Researcher: The target is a CDC27 family protein from Campylobacter fetus, possibly a single domain of it: MIIKYAILLAEEFYKQNDYENAIKWAFTINSIDENEVKGWVIFAKAKYKIGKKEDALTVLNALQEKNISASIEELIEQIKKETL

The starting binder is a nanobody: QVQLVESGGGLVQAGGSLKVSCAASGRTFSVYNVAWFRQAPGKEREFVSGIDFLDGTKYADSVKGRFTISRDNTKNTVSLQMDSLKPEDTAVYYCAAALVLHPRLDIAEKYDYWGQGTQVTVSS

Computed backbone of the complex, before any changes:
């Protein structure tokens, strides 16, 4: 159940625009389960929101290489177009 | 495409100190976990020290208290300060980097990018 708690925290911090804490808790998700896509996605979105566009794209492109997904492709395009 | 370049290796007497550094060309370390591994002739490559992107650190038992890993994001480098050096620390030291997607610091197979290595020789 600890991973569910980390996911809820990362999501809530992101909703509250507390991107630094969202990033920390997103990393915690993947420290528990490195394959948990939600950690990667929240991490990338929060990095983008603090002005780290290239960091966000680096992470998402690597995730897409491992897991081809329409939702990840859409997120990459939104970040490239700066419409997220 | 991250290229890693180690520097700072050399010859030092036992009890001495040396600092090795790892610089990434073309990209920053801001989304990477970084580690040092070493390999002596005839031995398997072994984990020395690692640092995650939140500055969490890990050390092999054989180097705890003597080695300090640090990150300088302004210079885009990760350094390993090696104090109280022993002849058994003699090895080629490799810098390795993995995206934060692979949070385990001490598993060589999780690292995607490797430097060419820098020789550290500790004479008795």
């Amino acid at each position: 159940m600890i991973i569910k708690y980390a996911i809820l925290l990362a999501e809530e911090f992101y909703k509250q625009n507390d991107y630094e804490n969202a990033i920390k808790w997103a990393f915690t998700i993947n420290s528990i389960d490195e394959n948990e896509v939600k950690g990667w996605v929240i991490f990338a979105k929060a990095k983008y929101k603090i002005g780290k566009k290239e960091d966000a794209l680096t992470v998402l492109n690597a995730l897409q290489e491992k897991n081809i997904s329409a939702s990840i492709e859409e997120l990459i395009e939104q970040i490239k177009k700066e419409t997220l | 495409q991250v290229q890693l370049v180690e520097s700072g290796g050399g010859l030092v007497q036992a009890g001495g100190s040396l600092k090795v550094s790892c610089a990434a060309s073309g990209r920053t370390f801001s989304v990477y976990n970084v580690a040092w591994f070493r390999q002596a002739p005839g031995k398997e490559r072994e984990f020395v020290s690692g640092i995650d992107f939140l500055d969490g650190t890990k050390y092999a038992d054989s180097v705890k208290g003597r080695f300090t890993i640090s990150r300088d994001n302004t210079k885009n480098t990760v350094s390993l300060q090696m104090d109280s050096l022993k002849p058994e620390d003699t090895a080629v030291y490799y810098c390795a980097a993995a995206l934060v997607l692979h949070p385990r610091l001490d598993i060589a197979e999780k690292y995607d990018y490797w430097g060419q290595g820098t020789q550290v020789t500790v004479s008795s």

Where is the site?

Modeller: It is mostly helical, with target I23, F27, W40, F43, V59 and A62 offering hydrophobic surface, alongside polar N30, S31 and T58, acidic D55 and, in a loop, E34. The starting binder has no reliable pose on the target. All structures and binding effects here are computed predictions, not measurements. Numbering is sequential along each chain and follows no antibody scheme.

Researcher: The first trial is L101->I + P103->K in the binder's CDR3 loop, with no earlier contacts to go on. True or false: it binds less well than the start.

Modeller: False; it is predicted to bind about as well. I101 rests on target W40 and K103 on target S31, without evident benefit, so the start remains the best design so far.

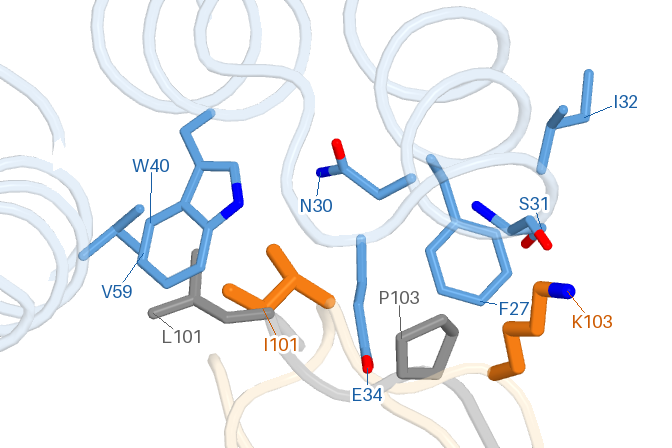
L101->I + P103->K near target S31 and W40, with old side chains gray, new ones orange and target residues blue. Throughout, dashed lines are the polar contacts of just the one model drawn; the description keeps to bonds found in a majority of the models.

Researcher: Is binding impaired by L54->M + L99->I, in CDR2 and CDR3 of the starting design?

Modeller: Not at all; predicted binding is enhanced, and both replacements carry forward. M54 lies against target K24 and F27, and I99 against target W40, V59 and A62. Flexible methionine and beta-branched isoleucine may fit these surfaces better than leucine, though either could account for the gain.

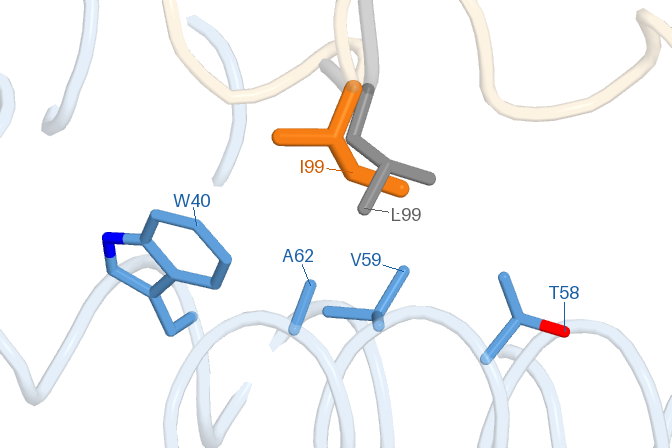
L99->I with target W40, T58, V59 and A62.

Researcher: Next is M54->L + H102->S. M54 touches target K24 and F27, and H102 in CDR3 hydrogen-bonds to target E34. How does this compare with the best design so far?

Modeller: It is predicted to bind comparably and is not kept. L54 retains only target F27, and S102 merely grazes target F27, N30 and E34. Binder P103 gains contact with target F27, perhaps offsetting the losses.

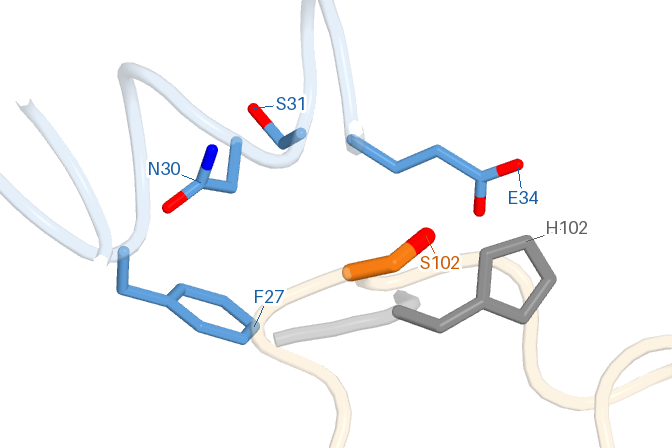
H102->S with target F27, N30, S31 and E34.

Researcher: In CDR1, V31 contacts target F43, D55, T58 and V59; in CDR2, F53 contacts target I23 and F43. Does V31->A + F53->Y tighten or loosen the complex?

Modeller: It loosens the modelled complex, leaving no dependable pose, and is dropped. Alanine may leave a gap, or tyrosine may push a hydroxyl into hydrophobic surroundings.

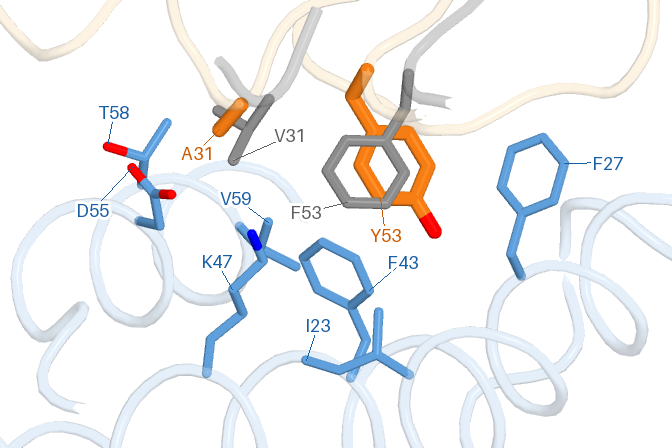
V31->A + F53->Y with target I23, F43, D55, T58 and V59.

Researcher: With M54->L + L105->I, does the binder become less sticky? M54 meets target K24 and F27, while L105 in CDR3 has no lasting contact.

Modeller: No, it is predicted to be about equally sticky, and neither replacement stays. L54 touches target F27, I105 makes no stable contact, and binder I99 loses target W40. Methionine at 54 seems dispensable in this setting.

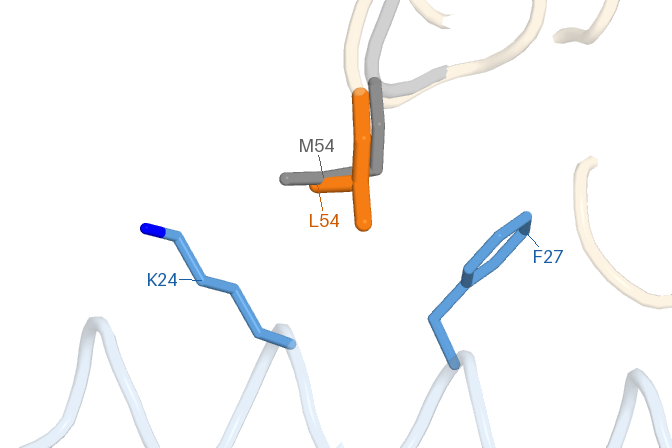
M54->L with target K24 and F27.

Researcher: Binder L101 sits against target N30, W40 and F43, and P103 against target S31. Is L101->T + P103->H affinity-enhancing, affinity-reducing or neutral?

Modeller: Neutral in the prediction, so the best design so far stands. The smaller T101 keeps only target W40, and H103 has no settled partner. Binder M54 loses target K24, and H102 loses its hydrogen bond to target E34. The contacts don't explain why this costs so little.

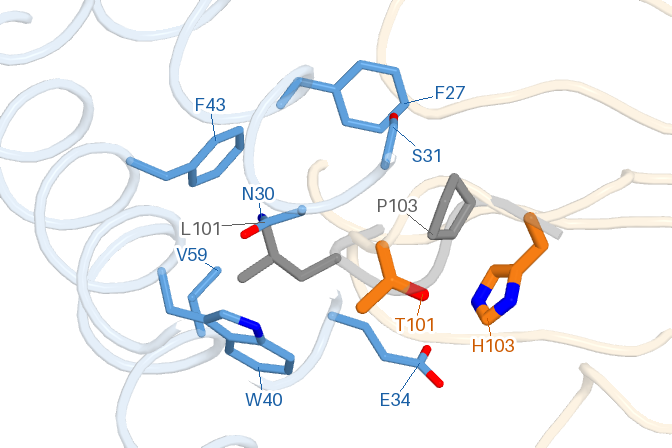
L101->T + P103->H with target N30, S31, W40 and F43.

Researcher: Binder F53 touches target I23 and F43, and H102 hydrogen-bonds to target E34. True or false: F53->M + H102->S weakens binding.

Modeller: False; predicted binding is far better, and both replacements carry forward. M53 nestles against target F27 and F43, and S102 touches target E34. Binder M54 gains target I23 and P103 gains target F27, while V100 loses target F43.

Trading a rigid ring for a flexible chain may let the loops settle around target F27. Serine brought no gain earlier alongside M54->L, which hints at M53 or the combination, though neither replacement is tested alone.

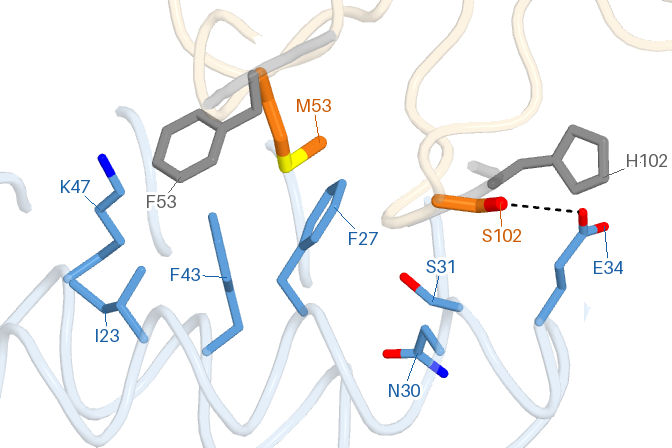
F53->M + H102->S with target I23, F27, E34 and F43.

Researcher: Is binding impaired by M53->F + L101->F? M53 now contacts target F27 and F43, and L101 target N30, W40 and F43.

Modeller: Yes, predicted binding is greatly impaired, and the pair is discarded. F53 keeps the same partners, but F101 loses target F43, which binder V31 picks up. Binder D52, M54 and S102 lose target F27, I23 and E34, respectively. The added rings may be displacing their neighbours.

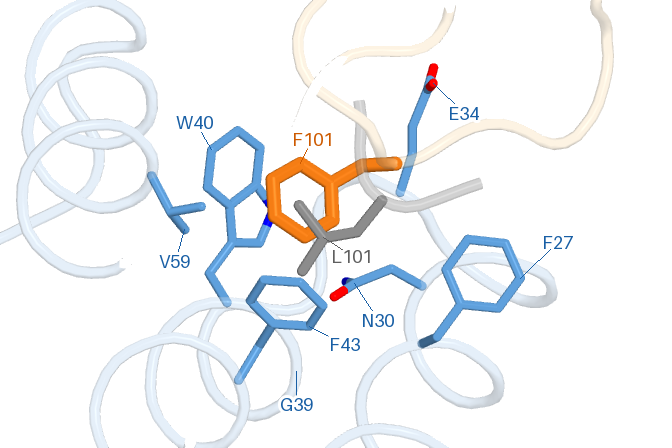
L101->F with target N30, W40 and F43.

Researcher: S30 in CDR1 hydrogen-bonds to target D55, and binder S102 touches target E34. Following S30->R + S102->F, how does binding compare?

Modeller: It is predicted to be far worse than in the best design so far, so both serines stay. R30 forms a salt bridge with target D55 and F102 still touches target E34, but binder T28 loses its hydrogen bond to target D55. Arginine may disturb the local polar contacts, and phenylalanine may be a poor neighbour for a carboxylate.

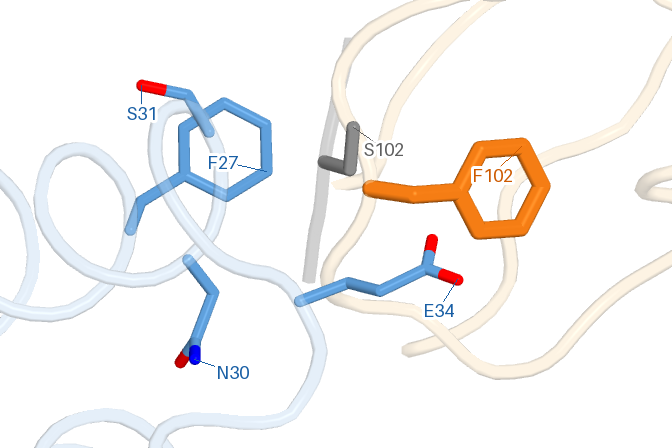
S102->F with target F27, N30, S31 and E34.

Researcher: In CDR1, R27 only brushes target T58, while V31 leans on target D55, T58 and V59. Does R27->H + V31->H tighten or loosen the complex?

Modeller: It loosens the modelled complex greatly and is rejected. No trustworthy pose remains to show why, but a larger, polar histidine plausibly fits badly in valine's place.

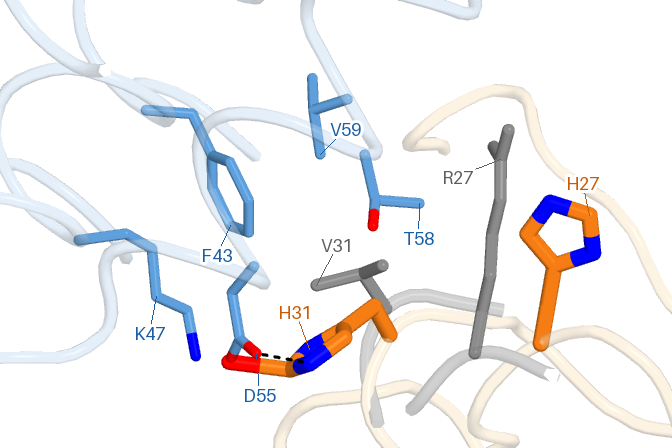
R27->H + V31->H with target D55, T58 and V59.

Researcher: D52 in CDR2 touches target F27, and binder L101 touches target N30, W40 and F43. Does D52->R + L101->I make the binder less sticky?

Modeller: Yes, far less sticky by prediction, so neither is kept. R52 holds target F27 and hydrogen-bonds to target S31, while I101 meets target W40 and K66. Target W40 gains binder V100 but loses I99, and binder S102 and P103 lose target E34 and F27, respectively. The charge reversal or the altered branching may shift CDR3; I101 was tolerated earlier, but against a start with no defined pose.

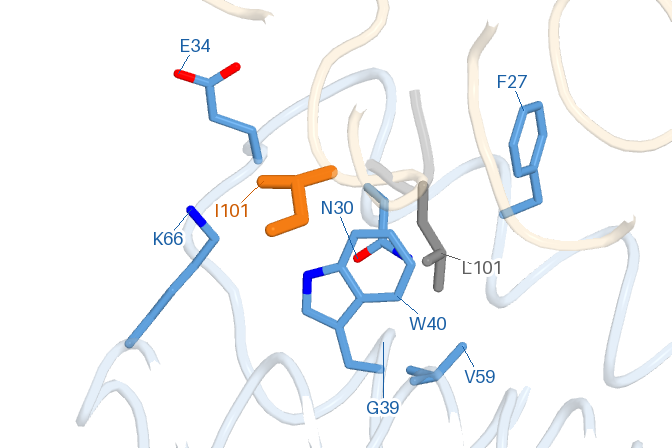
L101->I with target N30, W40 and K66.

Researcher: Binder R27 skims target T58, and A98 in CDR3 has no regular partner on the target. How would you classify the effect of R27->K + A98->V on affinity?

Modeller: Affinity-enhancing in the prediction, and both carry forward. Neither K27 nor V98 touches the target consistently, so direct contacts don't explain the gain. An effect on loop shape is one possibility.

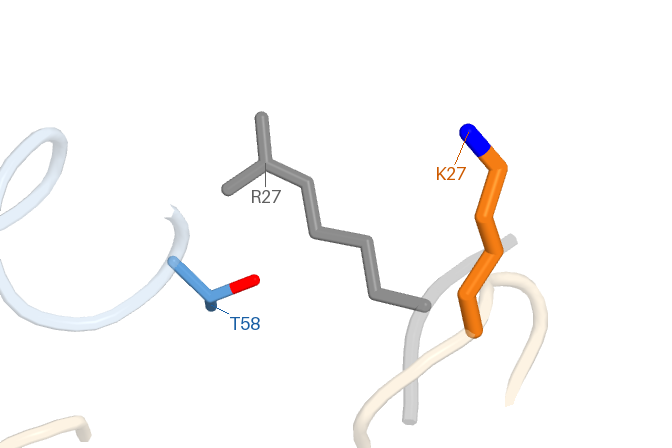
R27->K with target T58.

Researcher: Binder D52 rests on target F27, and R104 in CDR3 just reaches target E34. True or false: D52->H + R104->P binds less well than the best design so far.

Modeller: True, it is predicted to bind less well and is set aside. H52 keeps target F27, and P104 has no stable contact. Binder S102 gives up its packing and a hydrogen bond with target E34, instead touching target S31 and bonding to the backbone of target F27. Binder L101 gains target A26, while M54 loses target I23. Proline's restricted backbone may redirect CDR3, though histidine could contribute too.

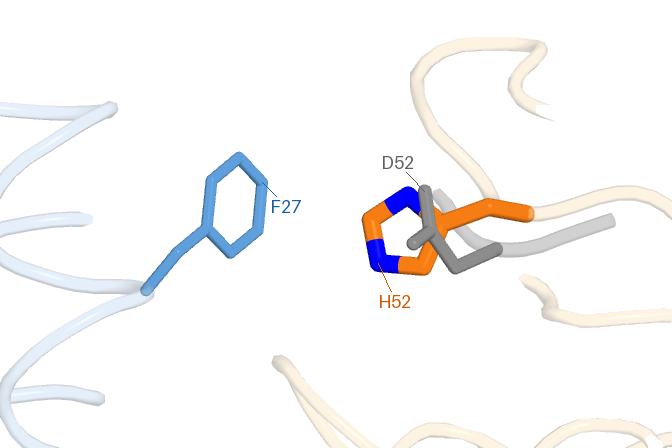
D52->H with target F27.

Researcher: Is binding impaired by V31->H + V100->H? V31 contacts target D55, T58 and V59, and V100 in CDR3 contacts target E34.

Modeller: Yes, severely in the model, so both valines stay. H31 hydrogen-bonds to target D55 and touches T58 but no longer V59, and H100 hydrogen-bonds to target E34. Binder T28 loses target E54, S30 its bond to target D55, and I99 its contact with target W40. The new hydrogen bonds apparently cannot repay the disrupted fit.

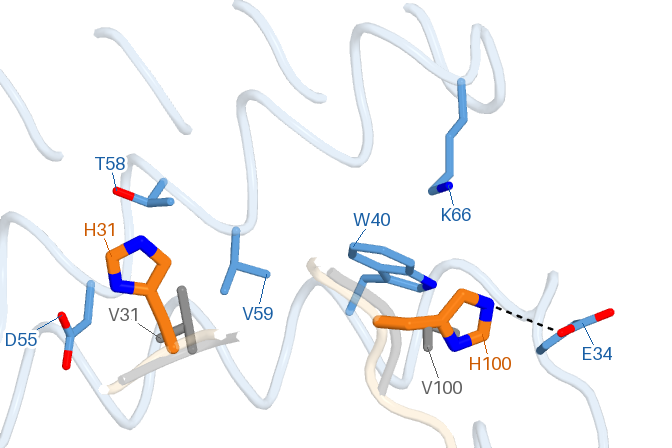
V31->H + V100->H with target E34, D55, T58 and V59.

Researcher: Binder M54 lies on target I23 and F27, and I99 on target W40, T58, V59 and A62. How does M54->L + I99->L compare with the best design so far?

Modeller: It is predicted to bind worse and is not adopted. L99 has the same partners, but L54 misses target I23, and binder S102 loses its hold on target E34. Leucine at 54 was tolerated before methionine reached target I23, so that contact may matter now, or the branching at 99 may be responsible.

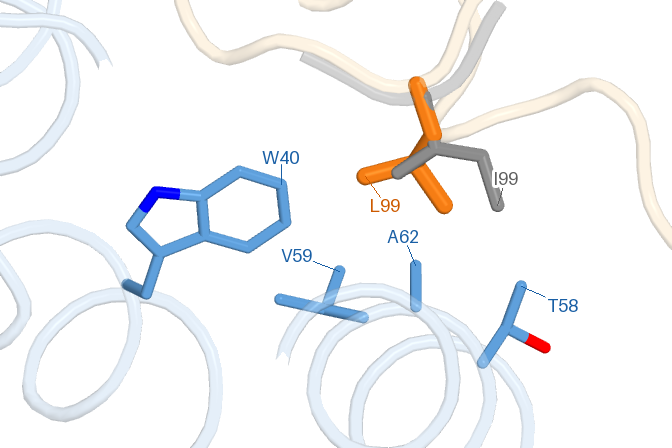
I99->L with target W40, T58, V59 and A62.

Researcher: Does M54->T + L101->F tighten or loosen the complex? M54 meets target I23 and F27, and L101 target N30, W40 and F43.

Modeller: It greatly loosens the modelled complex and is dropped. T54 reaches only target F27. F101 adds target F27 to leucine's partners and binder V31 gains target F43, yet S102 parts from target E34. Threonine may be too short, or the ring may crowd CDR3, consistent with the earlier F101 trial.

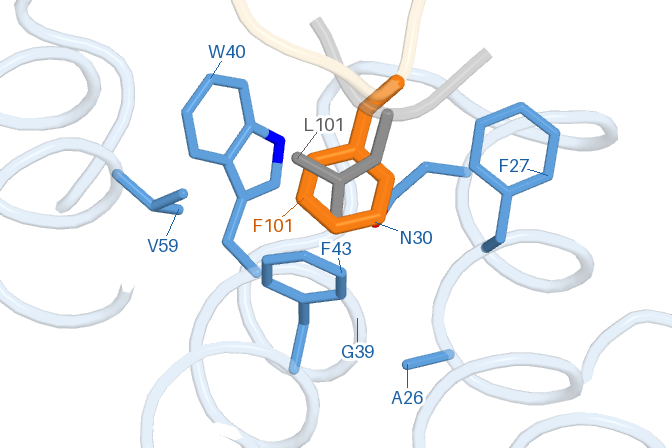
L101->F with target F27, N30, W40 and F43.

Researcher: Which design is best overall?

Modeller: The one carrying R27->K + F53->M + L54->M + A98->V + L99->I + H102->S. It is predicted to bind far better than the start, with moderate confidence in the interface: QVQLVESGGGLVQAGGSLKVSCAASGKTFSVYNVAWFRQAPGKEREFVSGIDMMDGTKYADSVKGRFTISRDNTKNTVSLQMDSLKPEDTAVYYCAAVIVLSPRLDIAEKYDYWGQGTQVTVSS

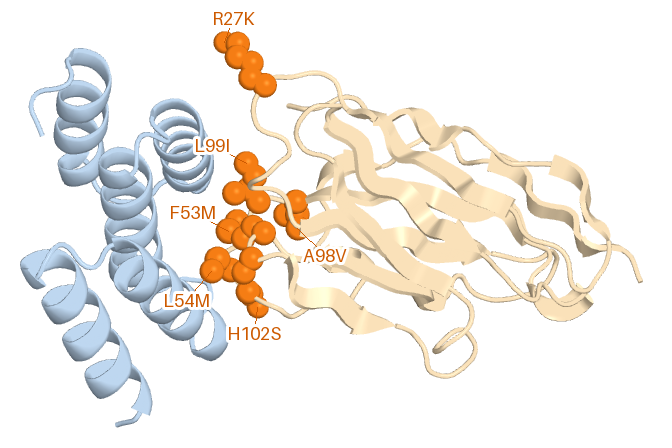
The final complex, with the target pale blue, the binder pale orange and side chains that differ from the start as orange spheres.

Researcher: What does this target want from a binder?

Modeller: The predictions favor non-aromatic hydrophobic side chains against its aromatic surface. Binder M53 and M54 cover target I23, F27 and F43, with D52 and P103 also flanking target F27. Binder I99 and L101 share target W40, and compact V31 sits against target T58 and V59.

By the acidic residues, they favor small hydrogen-bonding groups: binder T28 and S30 bond to target T58 and D55, respectively, and S102 to target E34, which also touches binder V100 and forms a salt bridge with binder K110. Binder K27 and V98 are favored as a pair despite lacking steady contacts.

They disfavor designs with histidine at binder position 31, phenylalanine at 101 or 102, arginine at 30, or a replacement for D52, though all these came in paired changes, so individual blame is uncertain. An added hydrogen bond or salt bridge does not assure better predicted binding when neighbouring contacts are lost.